The target is an SRPBCC family protein from Demequina, possibly a single domain of it: MSMMSASRPWVDLDVHVDAPVHAVFEYCRDPRNIHDGDPVEVVDVELTDDGVGTTAHLDYPAPFPLEEDVDYTVTESLADQRLVYEARSSIWLRGHHRPHHDLPLDVFVWTFAPEDDGTRLRVEVHVEDPTLGSRLAHASFRDVVAARLDRIAEHFGGAASS

Our starting design is an 80-residue minibinder: GEEELERQAIELARENVEGAEDYDLTAKANPLRAGFVLVIVELKHRETGEERWFFAVFLPDGEYLPENPDKNLHLVSYLR

Backbone model:
Amino acid sequence: MSMMSASRPWVDLDVHVDAPVHAVFEYCRDPRNIHDGDPVEVVDVELTDDGVGTTAHLDYPAPFPLEEDVDYTVTESLADQRLVYEARSSIWLRGHHRPHHDLPLDVFVWTFAPEDDGTRLRVEVHVEDPTLGSRLAHASFRDVVAARLDRIAEHFGGAASS
Amino acid sequence: GEEELERQAIELARENVEGAEDYDLTAKANPLRAGFVLVIVELKHRETGEERWFFAVFLPDGEYLPENPDKNLHLVSYLR
């Protein structure tokens, strides 16, 4: 019997959000909200009623001659509990008809659970090559995800000022 | 600083891009997160005007991250 390790997330972080689960989930299901504060333009947003099949394009600024387009697609949406989306990056050289390089698919697993009077918000990021990059690059991306969670918590925050 | 990284990236492009001696090379450094630097080298063919590109990623202390070009671009997506 092969004892393959379950896929381990490259990033696995959580934060407490001082808001009811429903409010946090509804905020996070919109890619414009979860990327608020990132250096990205979220365009062509198409939200579905049940969440599955929600799509967007994430338009990252890149140094000339590079352009990066990210396809965002929700593959699972369980109201007030779980949101899974895929992010596929393509890097283009300006003016070309085909991408210069397609990057591997990243999978983001967001879970929502009641915690006290608020929400425990958790995000796992699964990448195809978890050995990619130096420890500094891994730590840097972990900090990006952490900051994203902190901004969401701050959006609902005000508990100390209540 | 950046000018030195640009010179290093040009040397790397000459060493790694087949036929680089036929091209004029210029470089531009682009800061990334956590002090990493992406240096983009343009190779412009002297006779045909063909453009080619070489990508080098440097660590915060200025050391070159010795990976193939595709992995370098893959890292950029996480460091942007």

The site on the target combines a hydrophobic loop at P63 to L66, a helical stretch from L132 to V144, and strand residues including W10, E68 and H101. The binder meets it with its strands and its second helix. Every structure and binding effect here is computed, and however plausible, none is measured.

We begin with L73→P/L75→R in that binder helix, where L73 grazes target L66, I91 and H100, and L75 rests on L132 and G133. Should these substitutions be made, predicted recognition deteriorates sharply. No reliable pose emerges. Proline lacks the backbone NH a helix needs, so it may disrupt this one, though arginine could also contribute.

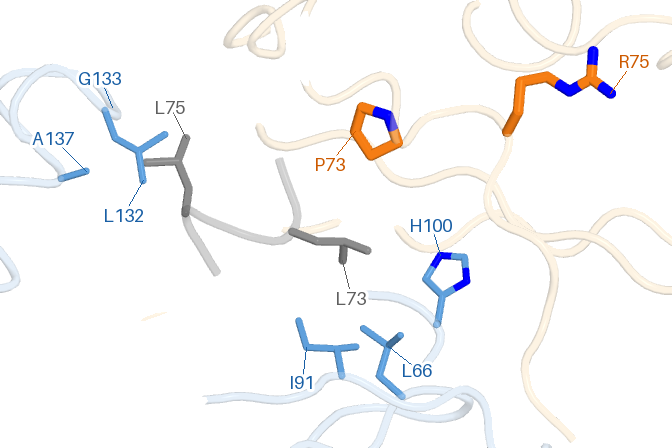
L73→P/L75→R overlaid on the earlier pose near target L66, I91 and L132, with old side chains gray, new ones orange and target residues blue. Here and below, any dashes link polar atoms that lie close in one sampled model; some don't hold up in repeat predictions, and the text doesn't count them.

Back on the starting design, our current lead, we try I40→L/P60→I. Strand residue I40 lies against target P63, P65 and L66, and loop residue P60 against L136. This variant is predicted to be a far weaker binder. L40 loses P65, and I60 finds no stable partner, although binder A34 reaches L136. Perhaps proline's rigidity holds that loop in place.

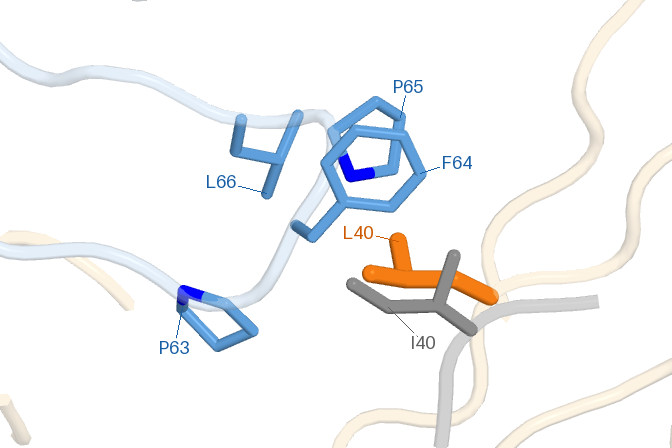
I40→L beside target P63 to L66.

F36→W/F55→M changes two aromatic strand residues, F36 on target L136 and A137, and F55 on L66 and L93. Under these substitutions, modelled affinity goes down. W36 keeps the same partners, but M55 loses L93. A flexible methionine may fill this hydrophobic patch less well than a ring.

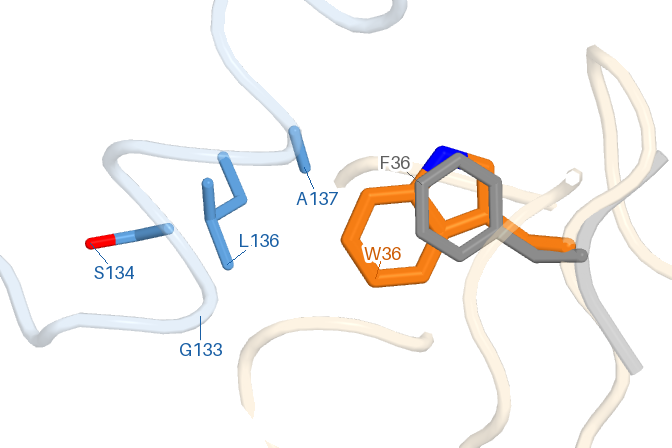
F36→W near target L136 and A137.

Next is I40→R/L75→I, replacing the residues on the target's P63 loop and on L132 and G133. According to the prediction, this design binds worse than the current lead. R40 contacts F64 and hydrogen-bonds to its backbone but leaves isoleucine's partners, while I75 trades L132 for A137. The polar bond apparently cannot repay the rearranged packing.

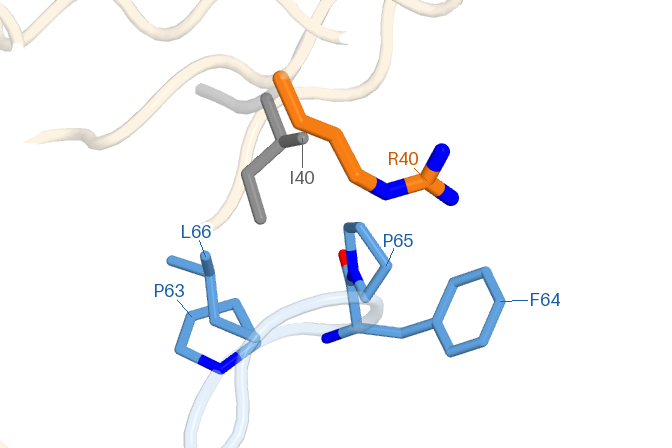
I40→R beside target F64 and its neighbours.

In E67→R/Y78→W, E67 only brushes target G133, whereas Y78 sits against W10, L132 and F141 and hydrogen-bonds to D106. The binder is now expected to bind less readily. R67 makes no lasting contact, and W78 gains V127 but loses D106 and F141. The larger ring may fit this spot poorly.

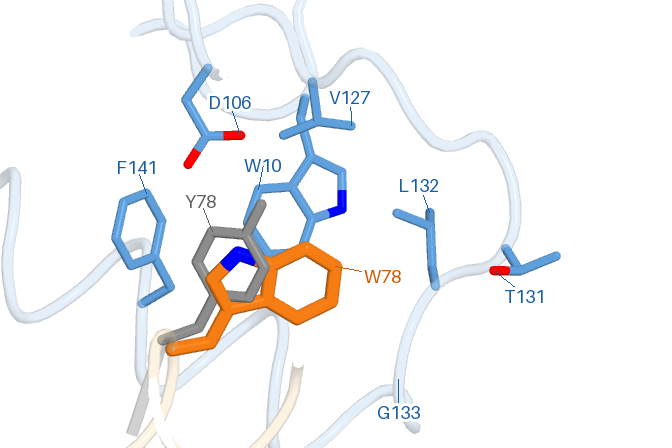
Y78→W among target W10, D106, V127 and F141.

N30→L/P60→M replaces the binder's contacts with target P63 and L136, respectively. The modelled complex forms much less readily than the current lead's. L30 stays on P63, but M60 has no steady contact, and binder I40, W53 and F55 each lose some hold on the target loop. Again the missing proline is a suspect, though it never changes alone.

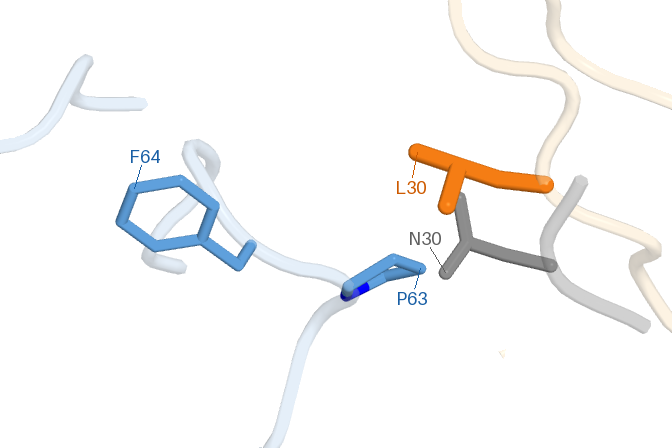
N30→L near target P63 and F64.

Now consider I40→T/S77→H, pairing the residue on the P63 loop with a serine that just reaches target E68 and L103. With these substitutions, predicted recognition continues about unaltered, so we keep the current lead. T40 retains only P65, while H77 rests on L103 and hydrogen-bonds to E68, S89 and D106. Those bonds may offset the lost packing, or threonine, β-branched like isoleucine, may simply suit the strand.

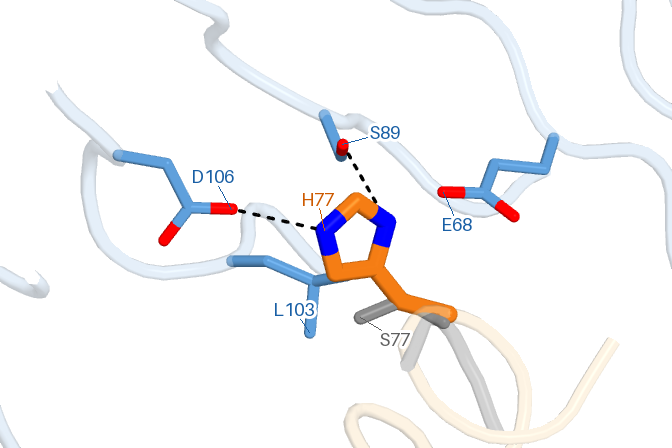
S77→H among target E68, S89, L103 and D106.

For R33→H/L73→E, the old arginine lies on target V144, and the leucine skims L66, I91 and H100. The variant is a weaker binder in the model. The pose shifts, H33 hydrogen-bonds to S140, E73 hardly reaches H100 and H101, and binder H74 loses L103. A carboxylate is probably unwelcome beside this largely hydrophobic patch.

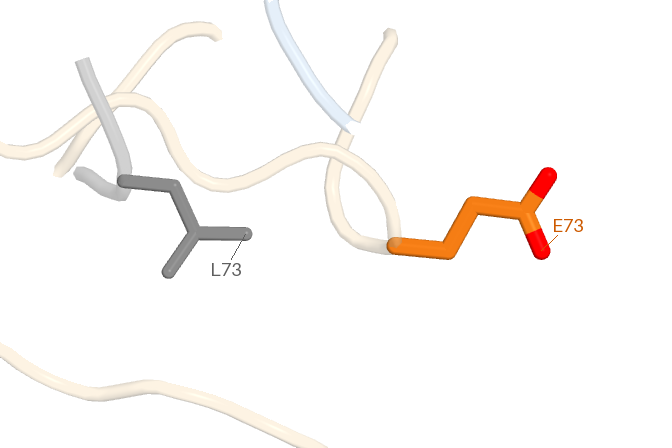
L73→E with the old binder overlaid on the new pose, and no target residue near enough to draw.

I40→L/H74→W revisits the contact with the P63 loop and changes a histidine touching target L103, P104 and L132. Predicted affinity falls. W74 keeps those partners and adds E128 and D129, but both L40 and binder F55 lose L66. Extra contact with acidic residues may be a poor exchange for hydrophobic packing.

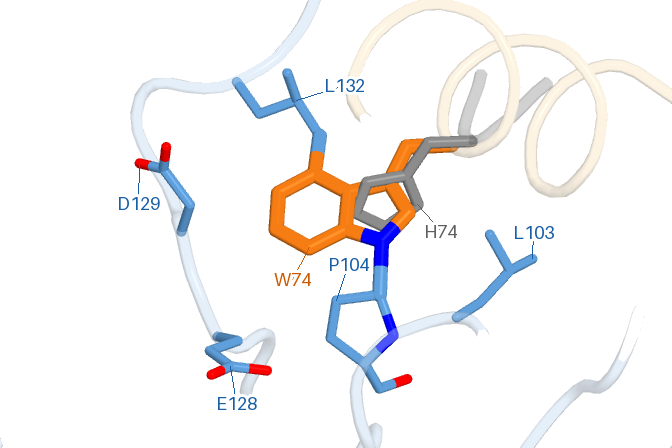
H74→W near target L103, P104, E128, D129 and L132.

With I40→D/S77→V, we again alter the loop-facing isoleucine and the serine near target E68 and L103. By the prediction, this design binds far worse than the current lead. D40 keeps only P65, and V77 makes just glancing contacts. Threonine keeps the same lone partner, so the difference may lie in aspartate's charge, or in valine lacking histidine's hydrogen bonds.

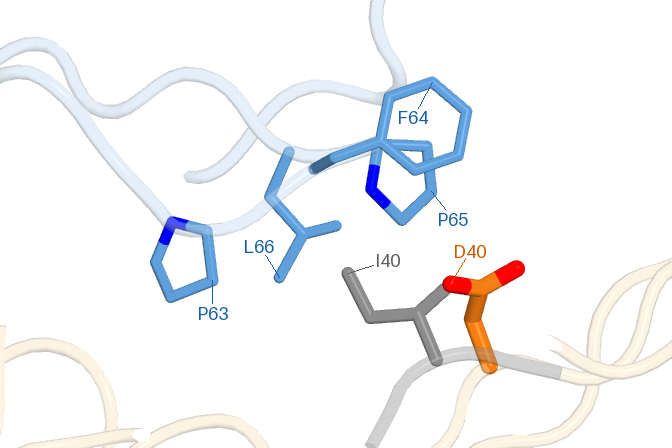
I40→D beside target P63 to L66.

L73→F/H74→F changes neighbours in the helix, L73 at the edge of target L66, I91 and H100, and H74 on L103, P104 and L132. The binder is now predicted to bind more readily, and this becomes the current lead. F73 settles against L66, I91, H100 and H101, while F74 contacts W10, L132 and G133. Binder D70 gains a hydrogen bond to H101. The rings plausibly fill hydrophobic space better, though we cannot divide the credit.

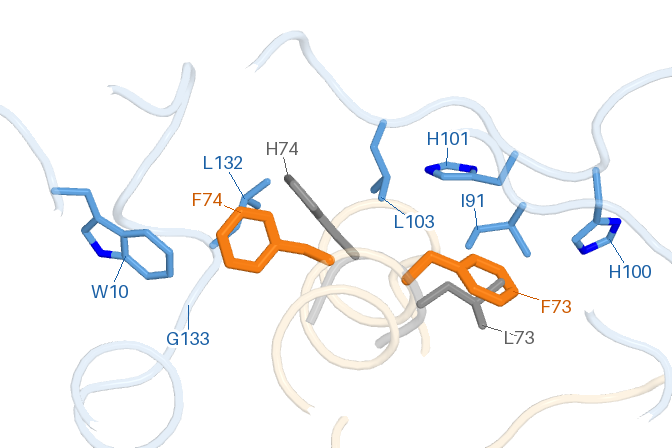
L73→F/H74→F near target W10, I91, H100, H101 and L132.

On this background we make L79→E/R80→Y. L79 touches target A137, and R80 forms a hydrogen bond with Y60 and a salt bridge with E68. The computed complex associates less readily than the current lead's. The pose shifts, with E79 bonding to H35, Y60 and R148, and Y80 lying on D106 and V127. The E68 bridge disappears and binder F74 leaves W10 and L132, losses that likely outweigh the gains.

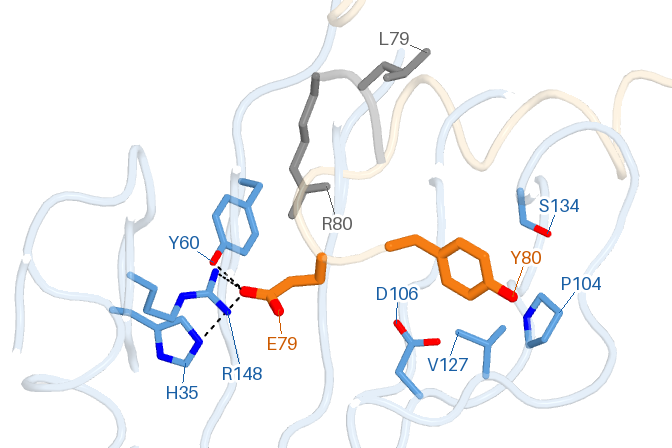
L79→E/R80→Y near target H35, Y60, D106 and R148, with the old binder overlaid on the new pose.

F73→L/Y78→K removes the ring on target L66, I91, H100 and H101, along with the tyrosine contacting W10, F141 and D106. Should both be made, predicted recognition stays about level, and the current lead stands. L73 touches only H101, while K78 keeps W10 and F141 and forms a salt bridge with D106. Either lysine compensates, or F73 matters less than its contacts suggest.

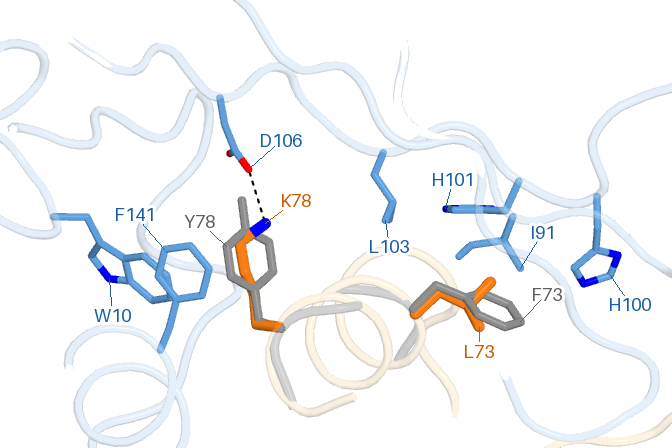
F73→L/Y78→K near target W10, H101, D106 and F141.

We turn to R33→K/I40→L. In the current lead, R33 hydrogen-bonds to target S140, and I40 still covers P63, P65 and L66. This variant is a much weaker binder by the calculation. K33 only grazes S140 and V144, L40 loses P65, and binder R80 loosens its hold on Y60 and E68. Every design with L40 has fallen behind, suggesting that shape matters here as well as hydrophobicity.

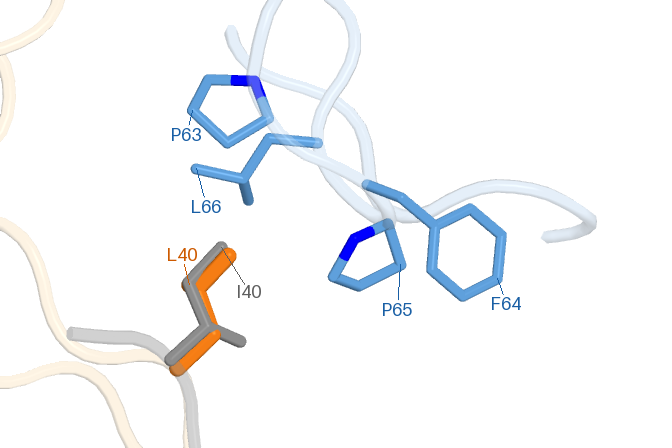
I40→L next to target P63, P65 and L66.

F36→Y/Y78→Q alters the ring on target L136 and the tyrosine that touches W10 and F141 and bonds to D106. Under these substitutions, predicted affinity goes up, giving us a new current lead. Y36 keeps L136 and adds a hydrogen bond to S134. Q78 gives up D106 but still contacts W10 and F141, and hydrogen-bonds to W10. Both seem to add a well-placed polar group without sacrificing packing, and either could drive the gain.

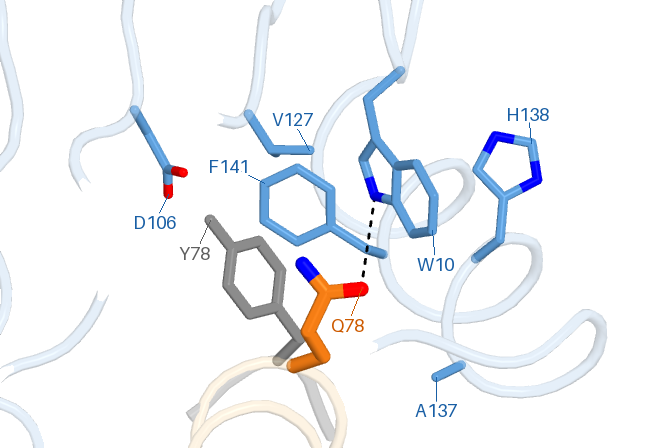
Y78→Q near target W10, D106 and F141.

Our best design therefore carries F36→Y/L73→F/H74→F/Y78→Q, has a confidently modelled interface, and is predicted to bind better than the start: GEEELERQAIELARENVEGAEDYDLTAKANPLRAGYVLVIVELKHRETGEERWFFAVFLPDGEYLPENPDKNFFLVSQLR

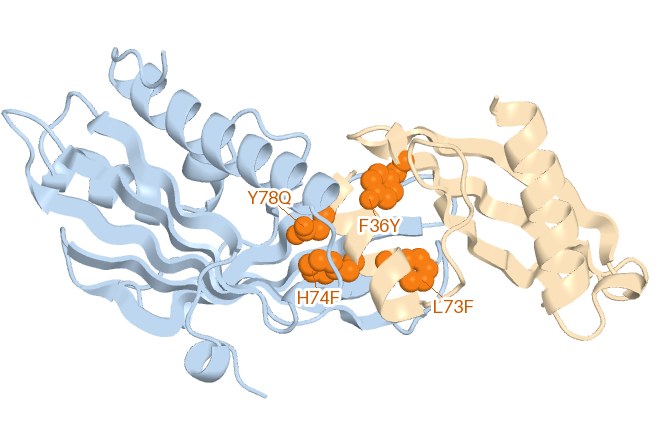
The whole final complex, with the target pale blue, the binder pale orange and the substituted side chains as orange spheres.

So what does this target want? Remembering that the substitutions come in pairs, the predictions favor hydrophobic coverage of its P63 to L66 loop by binder I40, W53 and F55, with a β-branched residue at 40. Target L136 is best met by binder P60 and an aromatic at 36, with tyrosine also reaching S134. In the binder helix, they favor phenylalanine at 73 and 74, against the target's L66 and H101 patch and its L132, respectively. Position 78 needs to touch both W10 and F141, but need not be aromatic. Binder R80 is worth keeping for its salt bridge to target E68.

The predictions argue against proline or glutamate at binder position 73, leucine or a charge at 40, replacing P60, and tryptophan at 36, 74 or 78. New polar bonds look most useful when the surrounding packing survives.